Client: A phenylalanine on a target helix sits ringed by binder side chains. The target is a bacterial CBS domain-containing protein: MEAREIMNRDVITVAPEMTVEEATNVLLRYRIHGAPVVGADGQLIGMVSFVDLAKRTGDTVGQVMVSDPVCADEDTPVEELAAMMLEEVVRRVPITSGGRVVGIVSASDIVQLFLNLHEQPRQAPEPASAGRRESARRRER

The starting design is a 63-residue minibinder: SSFDDMSPDSVLRLLDAIIRLIKMMFRQGFGPDPDDLSAEELEKALKKVEKLYEKYQKKRKQQ

The two are predicted to dock like this:
Amino acid sequence: MEAREIMNRDVITVAPEMTVEEATNVLLRYRIHGAPVVGADGQLIGMVSFVDLAKRTGDTVGQVMVSDPVCADEDTPVEELAAMMLEEVVRRVPITSGGRVVGIVSASDIVQLFLNLHEQPRQAPEPASAGRRESARRRER
Amino acid sequence: SSFDDMSPDSVLRLLDAIIRLIKMMFRQGFGPDPDDLSAEELEKALKKVEKLYEKYQKKRKQQ
Repeated sequence: MEAREIMNRDVITVAPEMTVEEATNVLLRYRIHGAPVVGADGQLIGMVSFVDLAKRTGDTVGQVMVSDPVCADEDTPVEELAAMMLEEVVRRVPITSGGRVVGIVSASDIVQLFLNLHEQPRQAPEPASAGRRESARRRER
Repeated sequence: SSFDDMSPDSVLRLLDAIIRLIKMMFRQGFGPDPDDLSAEELEKALKKVEKLYEKYQKKRKQQ
């Protein structure tokens, strides 16, 4: 079982030129703890979290982000994703294809995968609310 | 059913990783993310995963 089989393809992202305040508002609006930072072509260039934004070590996402983020290819086995999360102490791993963000996997997604394999879903996890497909920097296509 | 196609050792490695992820999420705390499992859901998941881990440990011994 590989990342592409479980990843969320509707990824909330932020841009490096966004202000810390703007990025904070994106995370609050979508109720997420962090987001990939992407360039104009969807290339993964960083990762930002509430912790990074709260430090106020800069004015923009590009100034405060982790610029060598933990990420994985879409062919990565789920066990390896889990190991990466444990080793790097991260809850989310952006999934890439050719350096572009194509999805994201969370620790909760891996646990939920186990729950779905061992019982009929009592209720599948709800998809994001009707605004979650939007990012501050709207994905093309 | 996808566990039925895996070796007992592969299942045990996956279950161990899931147990450790659940414990990591408890240490980090919980936010308002609607896609995250709640503490109650994670406690139930942990109990189920631990029981299943014991089951596959017994299967491995019966090889």

Consultant: That is target Phe114, touched by both binder helices, while the loop between them reaches target Arg31, Arg91 and Arg92. Every structure and binding effect we discuss is computed rather than measured.

Client: Taking the best design so far as the parent each time, what does Ala17Leu do?

Consultant: It is predicted to be advantageous and is kept. Alanine, in the first helix, only grazes target Ala82 and Leu86. Leucine rests against target Ala82 and Ala83, probably covering nonpolar surface that a methyl group cannot.

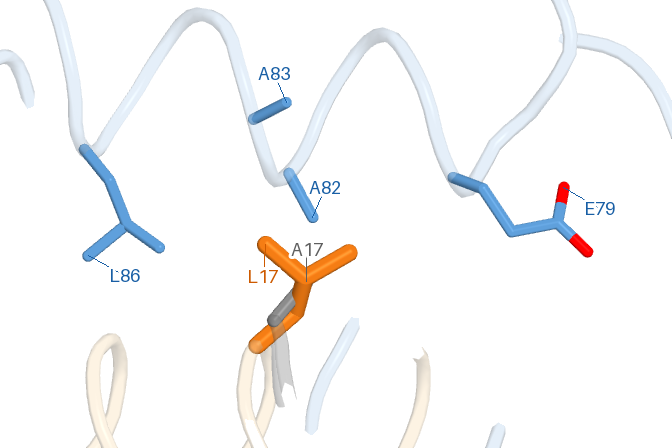
Ala17Leu near target Glu79, Ala82, Ala83 and Leu86, with the old side chain gray, the new orange and target residues blue. Each close-up shows one of several predicted models, with close polar atoms joined by dashes; the text counts only contacts that most of the models share.

Client: And Gly31Ala + Leu37Lys, in the loop?

Consultant: Predicted binding is weaker, so the parent stays. Alanine meets target His33. Lysine hydrogen-bonds to target Gln112 but loses leucine's packing and backbone hydrogen bond with target Ser108. That loss may matter, though neither substitution is isolated.

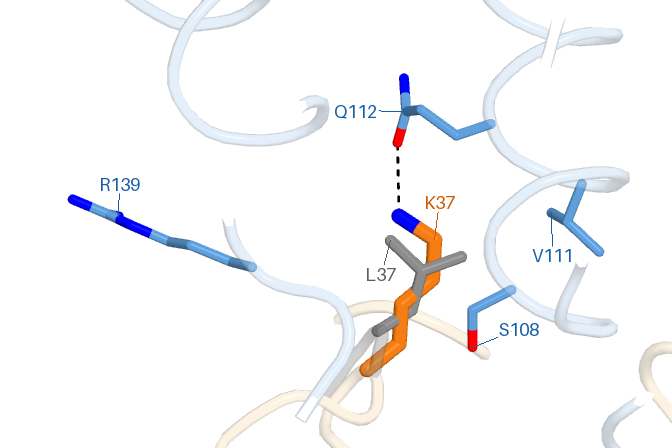
Leu37Lys beside target Ser108, Val111 and Gln112.

Client: What about Pro32Asn + Lys48His?

Consultant: The pair is predicted to be tolerated, without gain, and is dropped. Loop position 32 still only brushes the target. In the second helix, histidine keeps contact with target Glu119 without lysine's salt bridge, suggesting that bridge is dispensable.

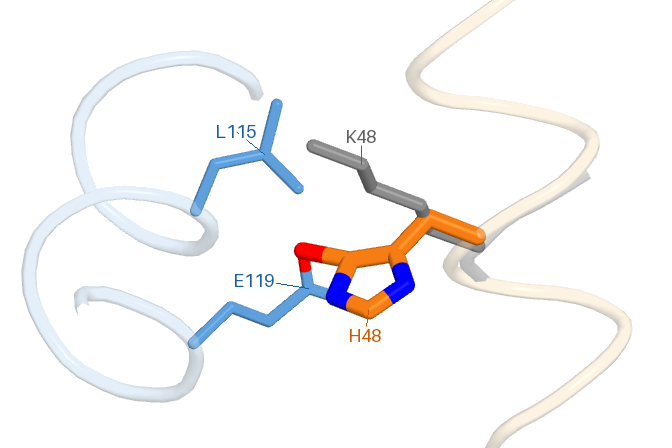
Lys48His with target Leu115 and Glu119.

Client: How does Met24Val + Asp35Glu fare?

Consultant: This variant is predicted to be damaging and is discarded. Both positions make only glancing contacts before and after. Elsewhere, binder Met25 loses packing against target Arg91, and binder Asp33 against target His33, so the cost may be indirect.

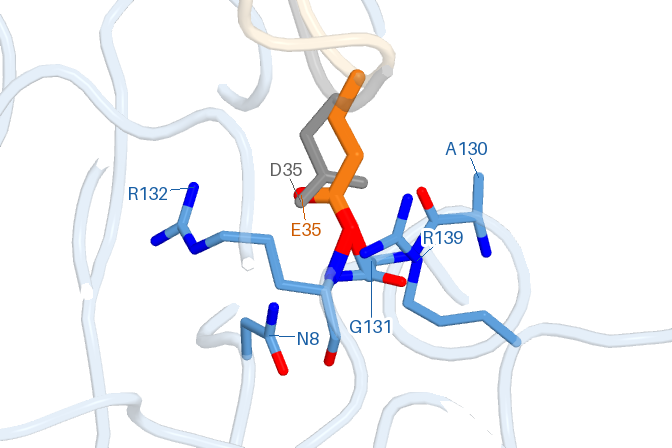
Asp35Glu near target Asn8, Arg132 and Arg139.

Client: And Pro34Ala?

Consultant: Predicted binding is essentially unchanged, and the parent stands. The loop proline lies against target Arg31, whereas alanine finds no lasting partner, so that packing seems to contribute little.

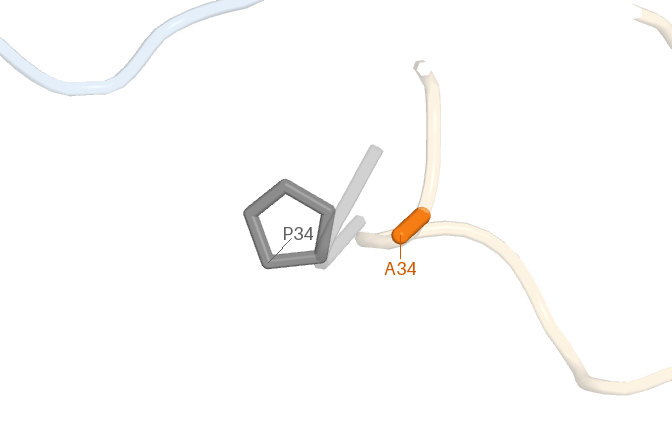
Pro34Ala, with the old binder overlaid on the new pose.

Client: What happens with Met24Gln?

Consultant: It is predicted to be tolerated but is not adopted. Where methionine skims the surface, glutamine hydrogen-bonds to the backbone of target Met85 and touches target Leu86 and Val89. Lost packing elsewhere, at target Arg91 and His33, may offset this.

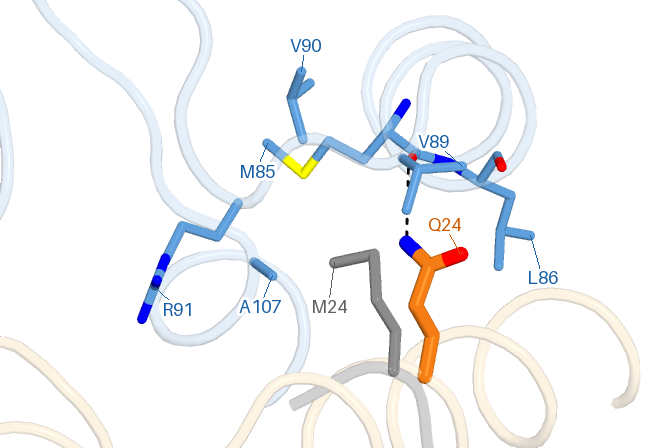
Met24Gln among target Met85, Leu86 and Val89.

Client: And its helix neighbour, Met25Phe?

Consultant: Weaker binding is predicted, so methionine stays. It reaches target Arg91, Ala107 and Ser108, while phenylalanine keeps only Ala107. A flexible chain probably follows this surface better than a rigid ring.

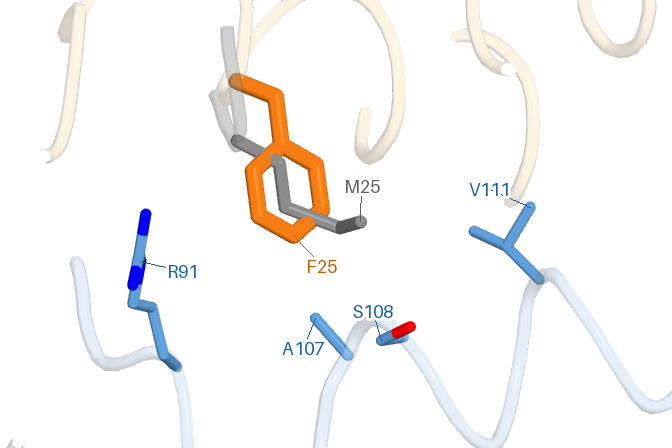
Met25Phe with target Arg91, Ala107, Ser108 and Val111.

Client: What of Pro32Arg + Pro34Arg?

Consultant: Predicted binding is stronger, making this the parent. Binder Arg32 lies against target His33 and Arg91, despite the like charge, where proline hardly made contact. Binder Arg34 keeps the packing against target Arg31 and adds a hydrogen bond between their backbones. Replacing the prolines may let the loop settle, but the credit cannot be divided.

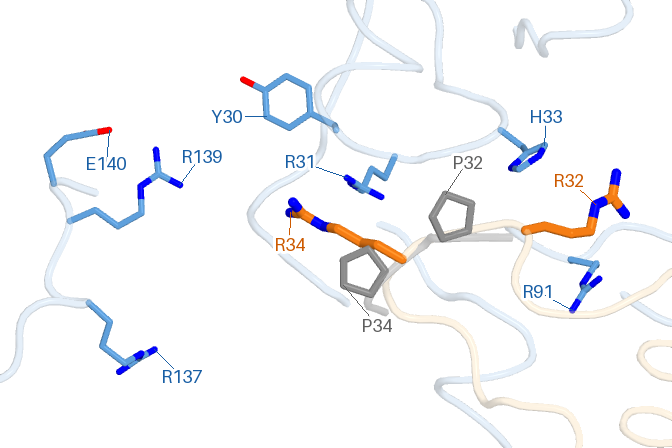
Pro32Arg + Pro34Arg near target Arg31, His33 and Arg91.

Client: And Gly29Ala + Leu37Lys?

Consultant: The variant is predicted to be severely damaging and is dropped. Two loop backbone hydrogen bonds disappear, from position 29 to target Arg91 and from 37 to target Ser108. Lysine bonds to target Gln112 but leaves target Val111. Glycine may permit a turn that alanine resists, though either substitution could be responsible.

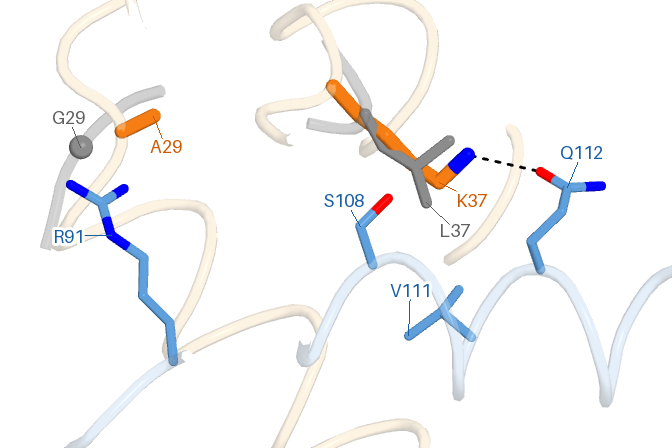
Gly29Ala + Leu37Lys with target Arg91, Ser108, Val111 and Gln112.

Client: How about Ala45Phe, in the second helix?

Consultant: Predicted binding is weaker, and alanine remains. Both side chains touch target Leu115, so the ring gains no new partner. Crowding is possible, but the contacts do not clearly explain the result.

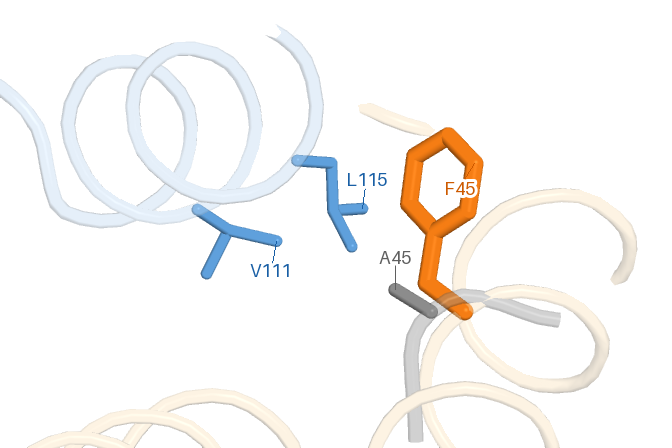
Ala45Phe beside target Val111 and Leu115.

Client: And Val49Ala, one turn along?

Consultant: This is predicted to be advantageous and carries forward. Alanine keeps valine's contact with target Phe114, while binder Lys48 now reaches that ring and binder Phe3 reaches target His118. Less bulk may let the helix sit closer.

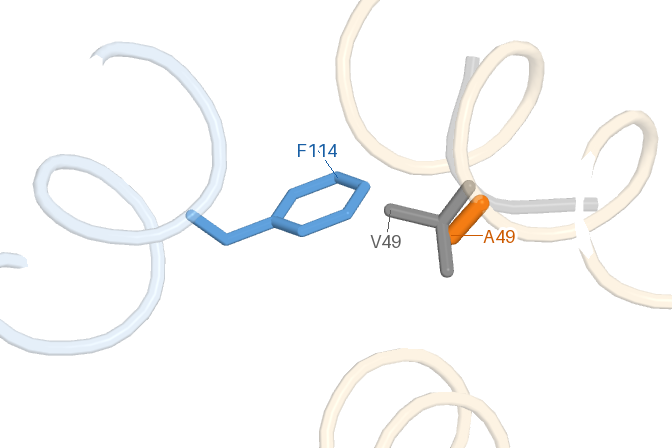
Val49Ala against target Phe114.

Client: What does Leu52Asp do?

Consultant: It is predicted to be tolerated, leaving the parent in place. This second-helix leucine touches target Phe114 and His118. Aspartate instead hydrogen-bonds to that histidine, perhaps compensating for the lost packing.

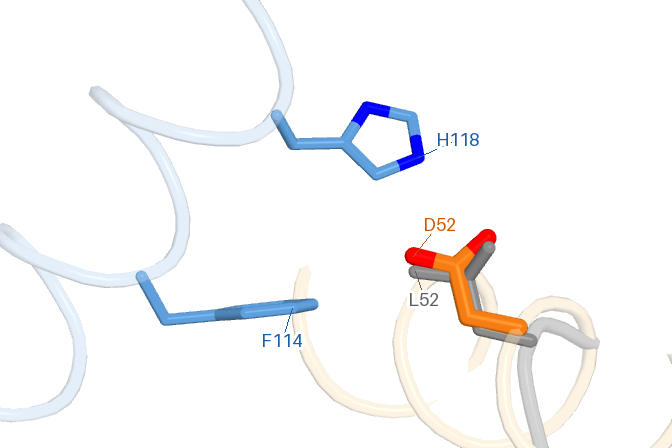
Leu52Asp with target Phe114 and His118.

Client: And Asp5Tyr?

Consultant: Predicted binding holds level, and the variant is set aside. Neither side chain, near the binder's amino terminus, keeps any contact with the target.

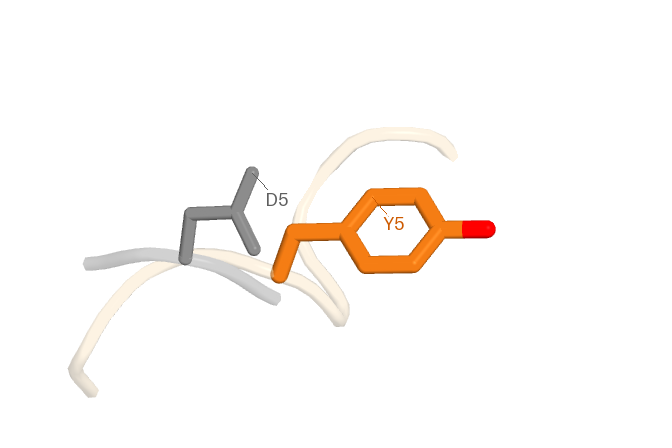
Asp5Tyr in close-up.

Client: What about Leu14Phe?

Consultant: Stronger binding is predicted, and it joins the parent. By now this first-helix leucine has no stable target contact, whereas phenylalanine reaches target Phe114. Packing between the two aromatic rings plausibly supplies the gain.

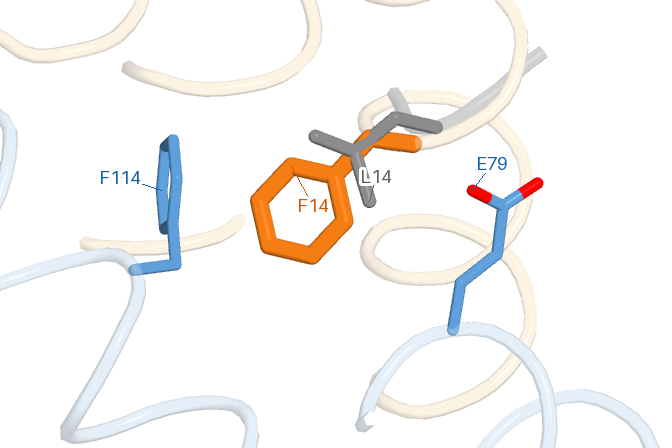
Leu14Phe near target Glu79 and Phe114.

Client: And Asp5Tyr + Ile18Val + Asp35Gly?

Consultant: Together they are predicted to be advantageous, and all are kept. Valine, in the first helix, retains target Phe114 but loses target Ile110, and neither tyrosine nor glycine holds a contact. Binder Ser2 and Phe3 gain packing against target Leu117, while binder Asp36 loses its salt bridge to target Arg91. Asp5Tyr alone looks neutral on an earlier parent, but the source of the gain is unresolved.

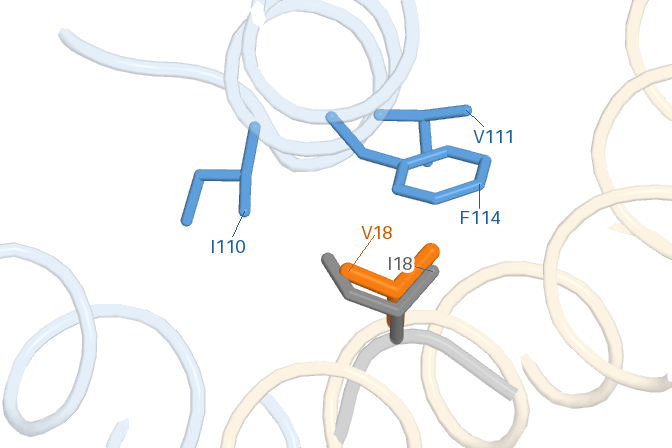
Ile18Val with target Ile110, Val111 and Phe114.

Client: How does Glu43Arg fare?

Consultant: The charge reversal is predicted to be tolerated, without benefit, and is not kept. This second-helix position engages the target with neither side chain.

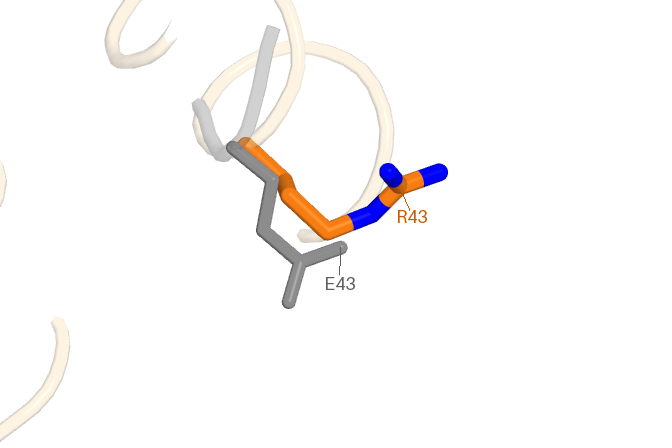
Glu43Arg in close-up.

Client: Which design is best overall?

Consultant: The one carrying Asp5Tyr + Leu14Phe + Ala17Leu + Ile18Val + Pro32Arg + Pro34Arg + Asp35Gly + Val49Ala. Its predicted binding is far stronger than the starting design's, and its interface is modelled with confidence. Its sequence is: SSFDYMSPDSVLRFLDLVIRLIKMMFRQGFGRDRGDLSAEELEKALKKAEKLYEKYQKKRKQQ

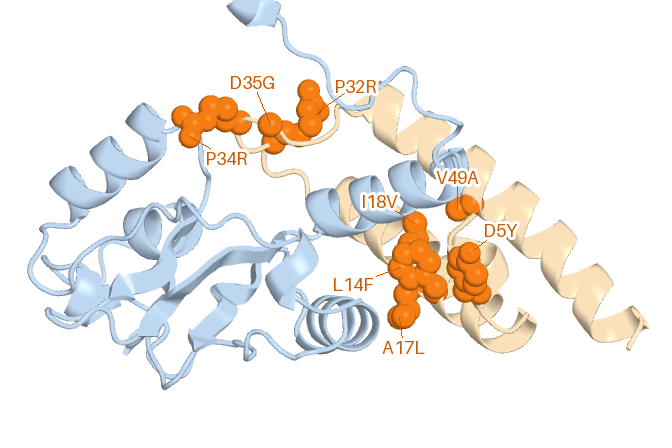
The final complex, with the target pale blue, the binder pale orange and side chains that differ from the start as orange spheres.

Client: So what does this target want from a binder?

Consultant: The predictions favor a nonpolar collar around target Phe114, with an aromatic ring at binder position 14 and a small side chain at 49, alongside binder Phe3, Leu15 and Val18. They also favor leucine at 17, which joins binder Leu21 in covering the target helix around Ala82. Flexible methionine suits position 25, and alanine suits 45. Phenylalanine is best avoided at both.

In the loop, the favored design makes backbone hydrogen bonds to target Arg31, His33, Arg91 and Ser108, with arginines replacing the prolines at 32 and 34. Keep binder Gly29 and Leu37, and avoid Met24Val + Asp35Glu, remembering that this evidence comes from paired substitutions. Binder positions 5, 43, 48 and 52 appear more forgiving.